Mutational analysis of a minibinder against an actinomycete cyclic nucleotide-binding domain-containing protein

The target is a cyclic nucleotide-binding domain-containing protein from Actinomycetes.

Target sequence, possibly a single domain of the protein: MSEFAHLASLSPAELAALARTGREVSFRTGERVITEGRPAQRCWLIRRGRVRLDVHVPGRCDVVVQTLGHGDLLGWSWLVPPYRWHFGAVADEPVHAIEFDTAALSELADEDPSFGRALTLMLFQALLERLQATRARLLDLYRNPAGGGVEYPCHGGAGQVPR

Starting binder sequence: HESKQSRLLKEISELVEKLKKSDGDPEEQAVLYDRLIDLVEELLHDVLSADDSDDDDDDDDEEEELEKRPVDEYFKKVWKVLKKLAKLVAA

In silico complex, binder last:
């Protein structure tokens, strides 16, 4: 995922338009990037560092769901009703990212169908890469549907995704 | 050796790359988008091993109108399946 290969396929005009919806941000180790349950109004493209996705389970420790790093897109819940974060996210080391305003992205896509097409395809590719990277974990999560059989990735080791 | 899911992801990725570069005939693009939707739905079926999410797939937005409309209307269908995939990774 060097230098966001999917962005390289965008025209200069499309890259400029995307950049106007985004800004560079940094997070310190331990800083919370996403608070579970809040409105999902942003997404991030991670340039450096690692971000740990977690969920709070009443009566249990916070459970690490997944760790994201360079080139990963963080924050997909803005696409899914009710548009609220179902997981939290914490910087596991110093993080540098590009933060996008999803309302601004949506407005630009509505105003410019060519940009909307490019954005949709870029998001599709980013999502596909995520699915390829987490395929075994994905199968495990969905083999245990509904609240009665969720298996956390913490069995068999540290109970978190180290690294 | 490639699993079914790995093969589907590869095919979907290649199709998306073709669409990103495409400036061709709108009808040809519509066929490519329709194939993309079919492949993603096949992947979702294989991943979920069940049809319990069919219910929220079959609303008004997937009307046949898209089959007669410009490529922009196919984005609504593609966006819908993108949202289904996003549920798998959403945090």
């Amino acid at each position: 995922m060097s230098e966001f290969a999917h962005l390289a396929s965008l025209s200069p005009a499309e890259l400029a338009a995307l950049a106007r919806t985004g800004r560079e941000v940094s997070f310190r180790t331990g800083e919370r990037v996403i608070t579970e349950g809040r409105p999902a109004q942003r997404c991030w493209l991670i340039r450096r560092g690692r971000v740990r996705l977690d969920v709070h389970v009443p009566g249990r420790c916070d459970v690490v769901v997944q760790t994201l790093g360079h080139g990963d897109l963080l924050g997909w819940s803005w696409l899914v009703p009710p548009y609220r974060w179902h997981f939290g996210a914490v910087a596991d080391e110093p993080v540098h990212a590009i933060e996008f305003d999803t309302a601004a992205l949506s407005e630009l896509a509505d105003e410019d169908p060519s940009f909307g097409r490019a954005l949709t395809l870029m998001l599709f590719q980013a999502l596909l890469e995520r699915l390829q990277a987490t395929r075994a974990r994905l199968l495990d999560l969905y083999r245990n549907p509904a609240g009665g059989g969720v298996e956390y990735p913490c069995h068999g080791g540290a109970g978190q995704v180290p690294r | 050796h490639e699993s079914k899911q790995s093969r589907l992801l590869k095919e979907i990725s290649e199709l998306v790359e073709k669409l990103k570069k495409s400036d061709g005939d709108p009808e040809e693009q519509a066929v490519l988008y329709d194939r993309l939707i079919d492949l993603v739905e096949e992947l979702l079926h294989d991943v979920l091993s069940a049809d319990d999410s069919d219910d929220d797939d079959d609303d008004d937005d997937e009307e046949e109108e898209l089959e007669k409309r410009p490529v922009d209307e196919y984005f609504k269908k593609v966006w819908k399946v993108l949202k289904k995939l996003a549920k798998l990774v959403a945090a």

All structures and binding outcomes described here are computed, and none has been measured in an experiment.

1. The mutation A86S, in helix 3, gives a poorer predicted binder than the starting design, which remains the baseline. Binder Ala86 rests against target Leu79, whereas the serine variant cannot be placed reliably on the target, so its contacts are unknown. Serine adds only a hydroxyl, but burying that group beside a leucine without a hydrogen-bond partner is a plausible cost.

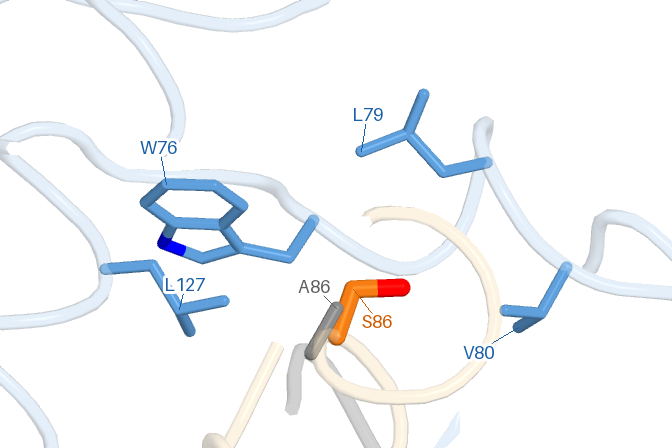
The A86S site near target Trp76, Leu79, Val80 and Leu127, with the old side chain in gray, the new one in orange and target residues in blue. In every panel, a dashed line is a polar contact in that particular model; some don't hold up in repeat predictions, and the text doesn't count them.

2. With L82Y, also in helix 3, predicted binding is far weaker, and the baseline is unchanged. Binder Leu82 lies against a hydrophobic patch formed by target Leu123, Phe124 and Leu127. No dependable arrangement of the complex emerges with tyrosine. Its long, rigid ring and polar tip probably do not fit the space that leucine occupies.

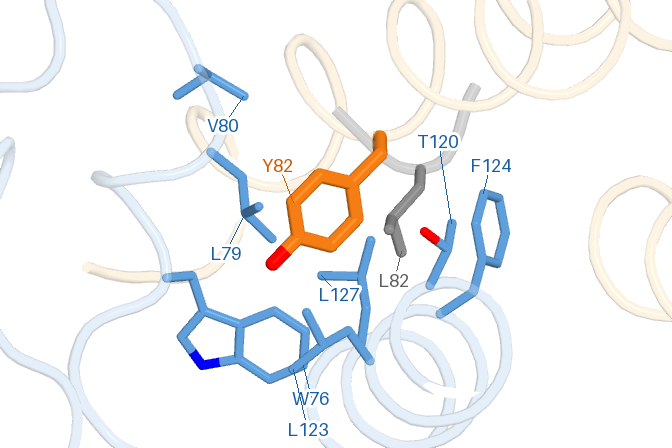
The L82Y site with surrounding target residues, including Leu123, Phe124 and Leu127.

3. This step combines L85V in helix 3 with A91G at the binder's C-terminus. Predicted affinity is lower, and neither mutation is kept. In the baseline, binder Leu85 meets target Phe124, Leu127 and Leu131, while binder Ala91 touches target Leu53 and Phe87. The variant's position on the target is uncertain. Both mutations remove nonpolar surface, and glycine also makes the backbone more flexible, so either could be responsible.

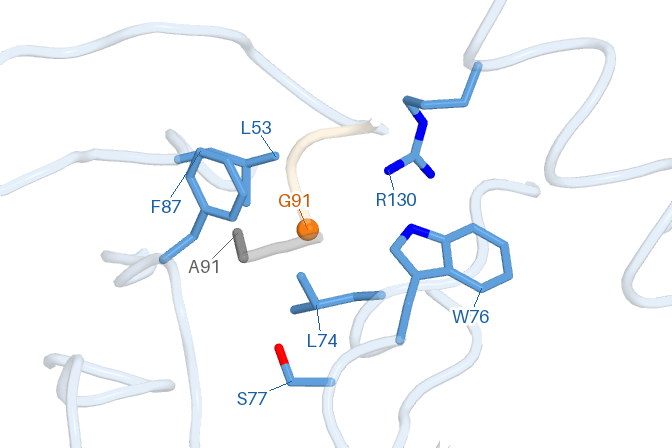
The A91G site with nearby target residues, including Leu53, Trp76 and Phe87.

4. Introducing V81K and V89T together in helix 3 produces a large predicted loss, so the starting design stays as the baseline. Binder Val81 contacts target Phe124, and binder Val89 sits among target Trp76, Leu127, Arg130 and Leu131. The modelled variant complex is too uncertain to show what replaces these contacts. A charge at one largely hydrophobic site and a hydroxyl at the other could each be unfavorable, and their effects cannot be separated.

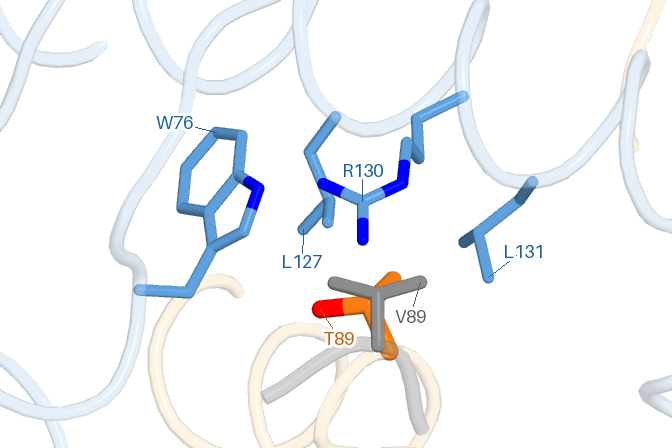
The V89T site with target Trp76, Leu127, Arg130 and Leu131.

5. Pairing A30I in helix 2 with A90L in helix 3 makes predicted binding far stronger, and the double mutant becomes the baseline. Binder Ala30 has no consistent contact with the target, but isoleucine reaches target Leu138, Leu139 and Tyr142. Binder Ala90 only grazes target Ser77 and Phe87, whereas leucine lies against target Val80 and His86 and forms a backbone hydrogen bond with Ser77. The binder also shifts as a whole: its Glu27 now meets target Tyr142, and its Tyr33 meets target Leu131 and Thr134. In helix 1, binder Leu9, Ile12 and Leu19 lose their respective contacts with target Gln132, Leu128 and Leu121. The larger side chains appear to cover surface that alanine cannot reach, although neither mutation can be credited alone.

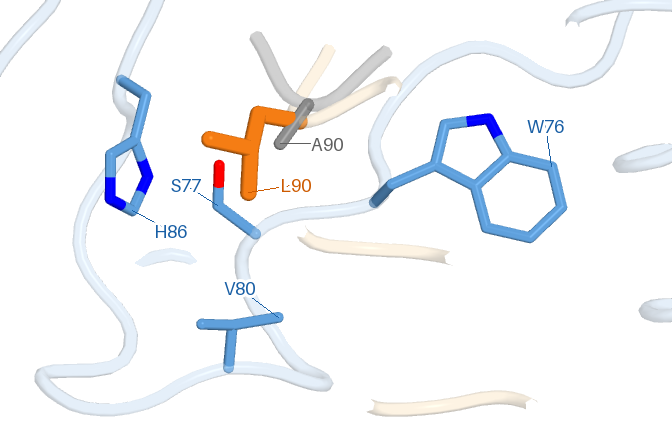
The A90L site with target Trp76, Ser77, Val80 and His86.

6. The helix 3 mutation L82V brings a predicted gain and is carried into the baseline. Valine keeps leucine's contacts with target Phe124 and Leu127 but gives up the one with Leu123. Binder Val78 gains a contact with target Thr120, and binder Arg69 comes near target Arg117, a potentially repulsive pairing. Taken with the tyrosine result in step 2, this suggests that space at position 82 is limited and that a compact side chain lets the helix settle more comfortably.

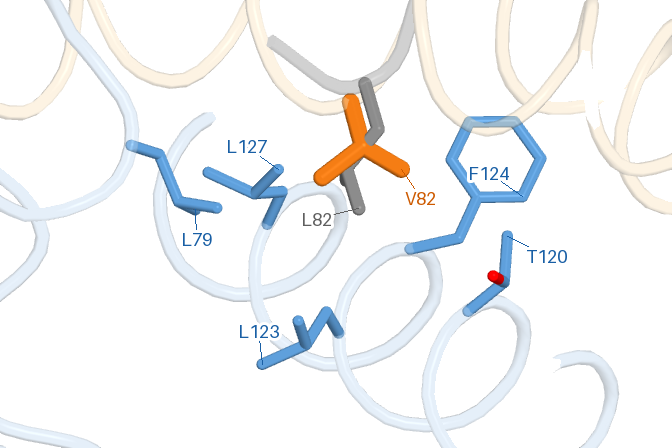
The L82V site with target Leu79, Thr120, Leu123, Phe124 and Leu127.

7. After E41D in helix 2, predicted affinity is much lower, and the mutation is discarded. Binder Glu41 lies along target Leu128 and hydrogen-bonds to target Gln132. Aspartate has the same charge but is one methylene shorter, and it loses the hydrogen bond while only brushing Leu128. The position therefore seems to depend on reach, for which the charge alone is no substitute.

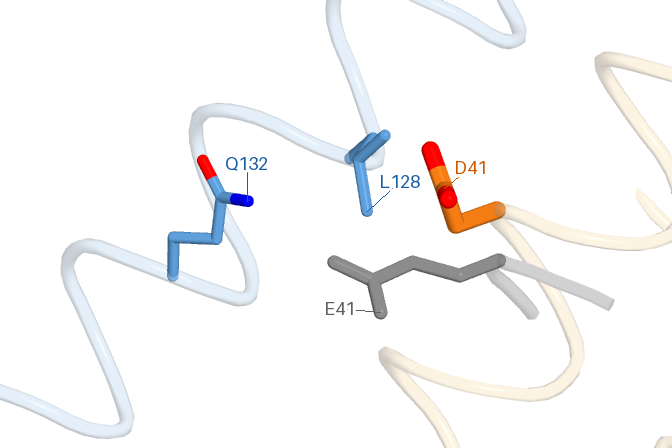
The E41D site with target Leu128 and Gln132.

8. The mutation I30F, in helix 2, leaves predicted binding about the same, and the baseline retains isoleucine. Phenylalanine preserves the contacts with target Leu138, Leu139 and Tyr142 and adds target Arg135. Elsewhere, binder Gln29 meets target Leu138, binder Ala91 meets target Leu53, and binder Arg69 is no longer close to target Arg117. The site apparently accepts either a branched or an aromatic hydrophobic residue, and the extra contacts bring no clear advantage.

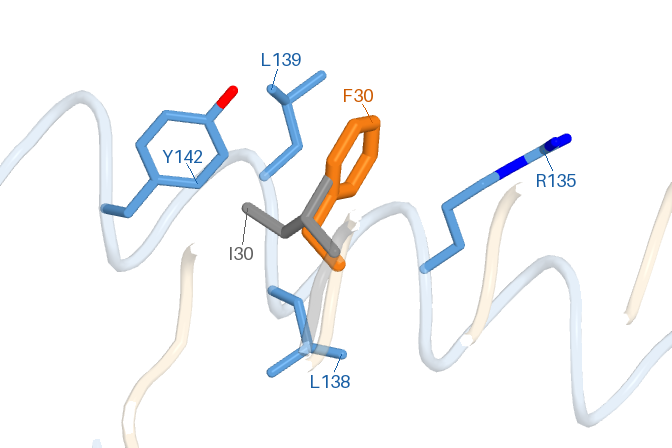
The I30F site with target Arg135, Leu138, Leu139 and Tyr142.

9. The variant carrying L88V in helix 3 is a far poorer predicted binder and is not retained. Both leucine and valine make only marginal contact with target Leu131. The other difference, a separation of binder Arg69 from target Arg117, should not be harmful, so the contacts do not explain the result. Valine's lower preference for helices, or altered packing inside the binder, might contribute.

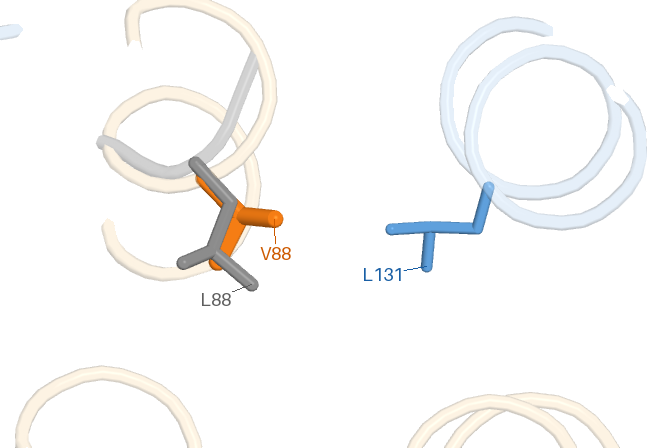
The L88V site beside target Leu131.

10. With L44F in helix 2, predicted binding is much weaker, and leucine stays in the baseline. Either side chain contacts target Phe124 and Gln125, but in the variant binder Leu48, one helical turn away, loses its contact with target Leu121. One reading is that the bulkier ring holds this part of helix 2 away from the target, preserving its own contacts at a neighbor's expense.

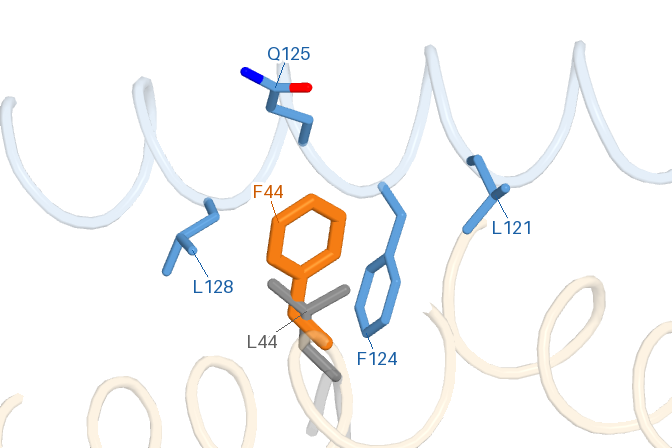
The L44F site with target Leu121, Phe124, Gln125 and Leu128.

11. The helix 2 mutation L36I causes a large predicted loss and is dropped. Binder Leu36 rests against target Leu131, which isoleucine scarcely reaches. The two residues are the same size, but isoleucine branches nearer the backbone. That difference in shape may disturb packing within the binder as well as at the interface, since the diminished contact seems a small cause for so large an effect.

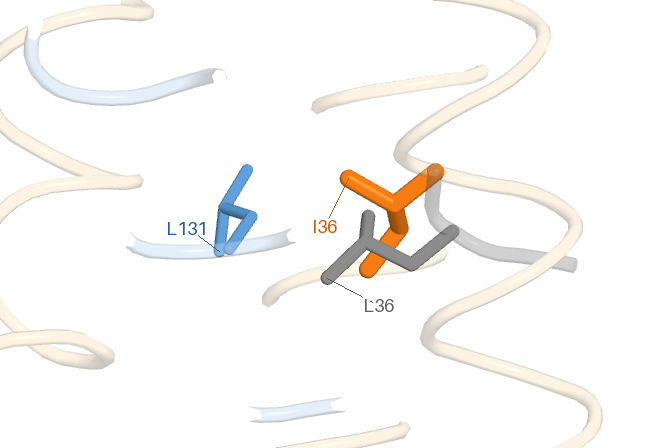
The L36I site beside target Leu131.

12. Returning to position 88 in helix 3, L88E gives far lower predicted affinity, and the baseline stands. Binder Leu88 is only at the edge of contact with target Leu131, yet the glutamate variant has no well-defined placement on the target. Glutamate is readily accommodated in helices, so helix preference cannot account for both this step and step 9. A need for leucine's particular nonpolar shape, perhaps to support the binder's own core, would fit both.

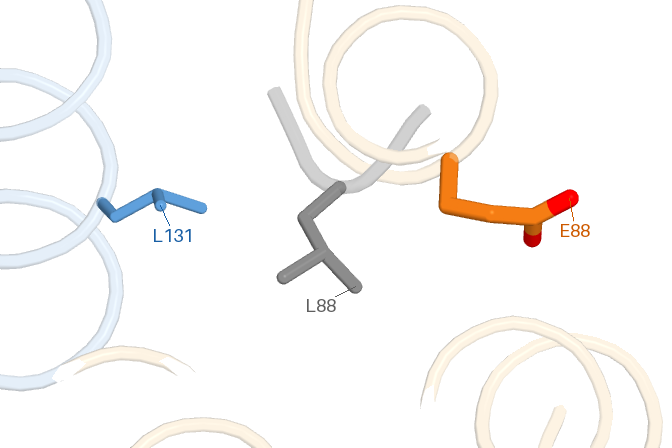
The L88E site beside target Leu131.

13. The mutation E41F in helix 2 yields a much poorer predicted binder, and glutamate is retained. Binder Glu41 contacts target Leu128 and hydrogen-bonds to target Gln132, while the variant gives no trustworthy structure of the complex. Phenylalanine has ample length, but its side chain cannot form that bond. Together with the aspartate result, this implies that the position needs both reach and a polar end.

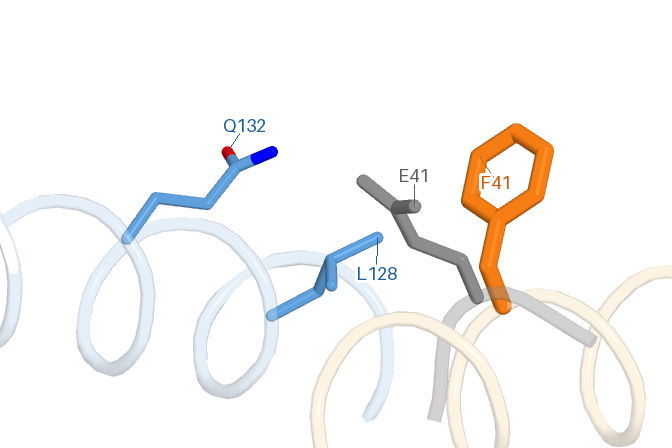
The E41F site with target Leu128 and Gln132.

14. When L90N is made at the end of helix 3, predicted binding is far weaker, and the baseline is unchanged. Binder Leu90 contacts target Val80 and His86, whereas asparagine lies against target Phe87 instead. Binder Ala91 gains a backbone-to-backbone hydrogen bond with target Trp76, and binder Arg69 moves out of range of target Arg117. Neither change appears to compensate for removing the nonpolar side chain from Val80 and His86.

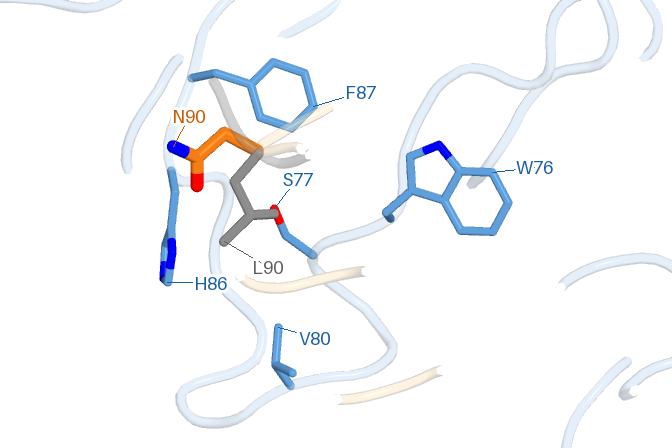
The L90N site with target Trp76, Ser77, Val80, His86 and Phe87.

15. This step makes two helix 3 mutations, V78I and L90I. The result is a predicted loss, and both are set aside. Isoleucine at binder position 78 keeps valine's contacts with target Thr120 and Phe124, and binder Leu85 gains a contact with target Leu131. At binder position 90, isoleucine exchanges target Val80 and His86 for Phe87, just as asparagine does. That parallel makes L90I a reasonable suspect, but a contribution from V78I cannot be excluded.

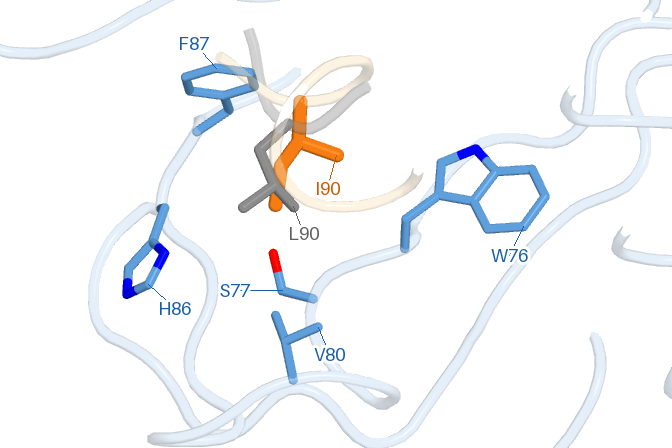
The L90I site with target Trp76, Ser77, Val80, His86 and Phe87.

16. Following K87R in helix 3, predicted affinity is essentially unchanged, and the baseline keeps lysine. Both residues lie against target Val80. Each has a nonpolar stem ending in a positive charge, and if the stem makes the contact, the form of the charged group would matter little.

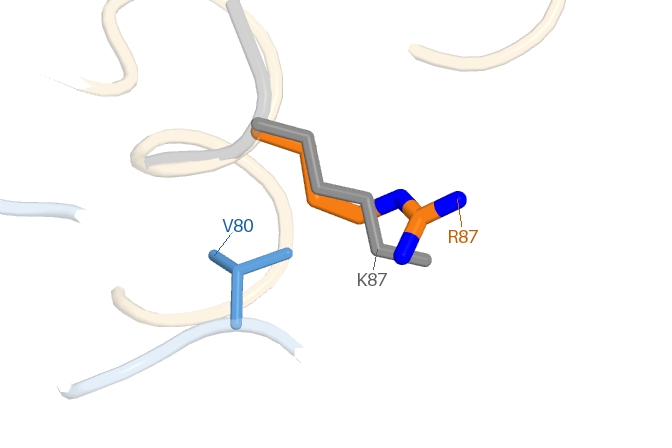
The K87R site beside target Val80.

17. The helix 2 mutation V40M produces a better predicted binder, which becomes the baseline. Binder Val40 contacts target Phe124 and Leu128, and methionine keeps both while extending to target Leu127 and Leu131. Binder Leu88 now makes full contact with Leu131 as binder Leu36 loses it, and binder Arg69 is no longer near target Arg117. The long, flexible methionine probably fills hydrophobic space that valine leaves open.

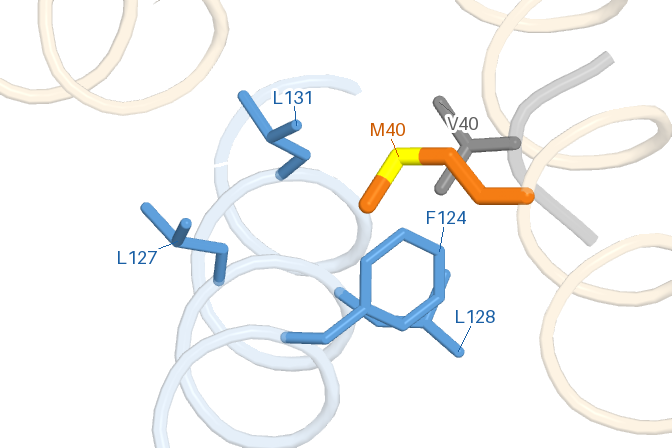
The V40M site with target Phe124, Leu127, Leu128 and Leu131.

The best design overall is the product of step 17. It carries A30I, V40M, L82V and A90L, its predicted binding is far stronger than that of the starting design, and its interface is modelled with confidence.

Final binder sequence: HESKQSRLLKEISELVEKLKKSDGDPEEQIVLYDRLIDLMEELLHDVLSADDSDDDDDDDDEEEELEKRPVDEYFKKVWKVVKKLAKLVLA

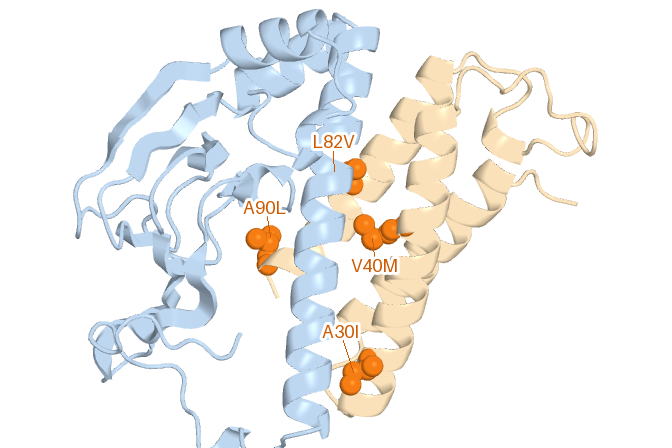
The whole final complex, with the target in pale blue, the binder in pale orange and the side chains that differ from the start as orange spheres.

The predictions favor a binder that uses helices 2 and 3 to cover the hydrophobic surface around target Phe124, Leu127, Leu128 and Leu131. At its center, they prefer a long, flexible nonpolar residue at binder position 40, a compact one at 82, and leucine over phenylalanine at 44. Toward one end, isoleucine or phenylalanine at binder position 30 covers target Leu138, Leu139 and Tyr142. At the tip of helix 3, leucine at position 90 suits target Val80 and His86. Binder Tyr33, Ile37, Phe75 and Trp79 also make broad contacts, and binder Asp34 forms a salt bridge with target Arg135, although none of these is tested by mutation. Binder position 41 favors glutamate, which reaches target Gln132, while position 87 accepts lysine or arginine.

The predictions disfavor tyrosine at binder position 82, a shortened or nonpolar residue at 41, and the polar replacements tried at 86, 88 and 90. They also support keeping binder Leu85 and Val89, though only on the evidence of paired mutations. Leucine is best retained at binder positions 36 and 88, where even a similar residue that branches nearer the backbone brings a large predicted loss. Across this mostly hydrophobic interface, the favored side chain is one whose length and shape suit its particular site.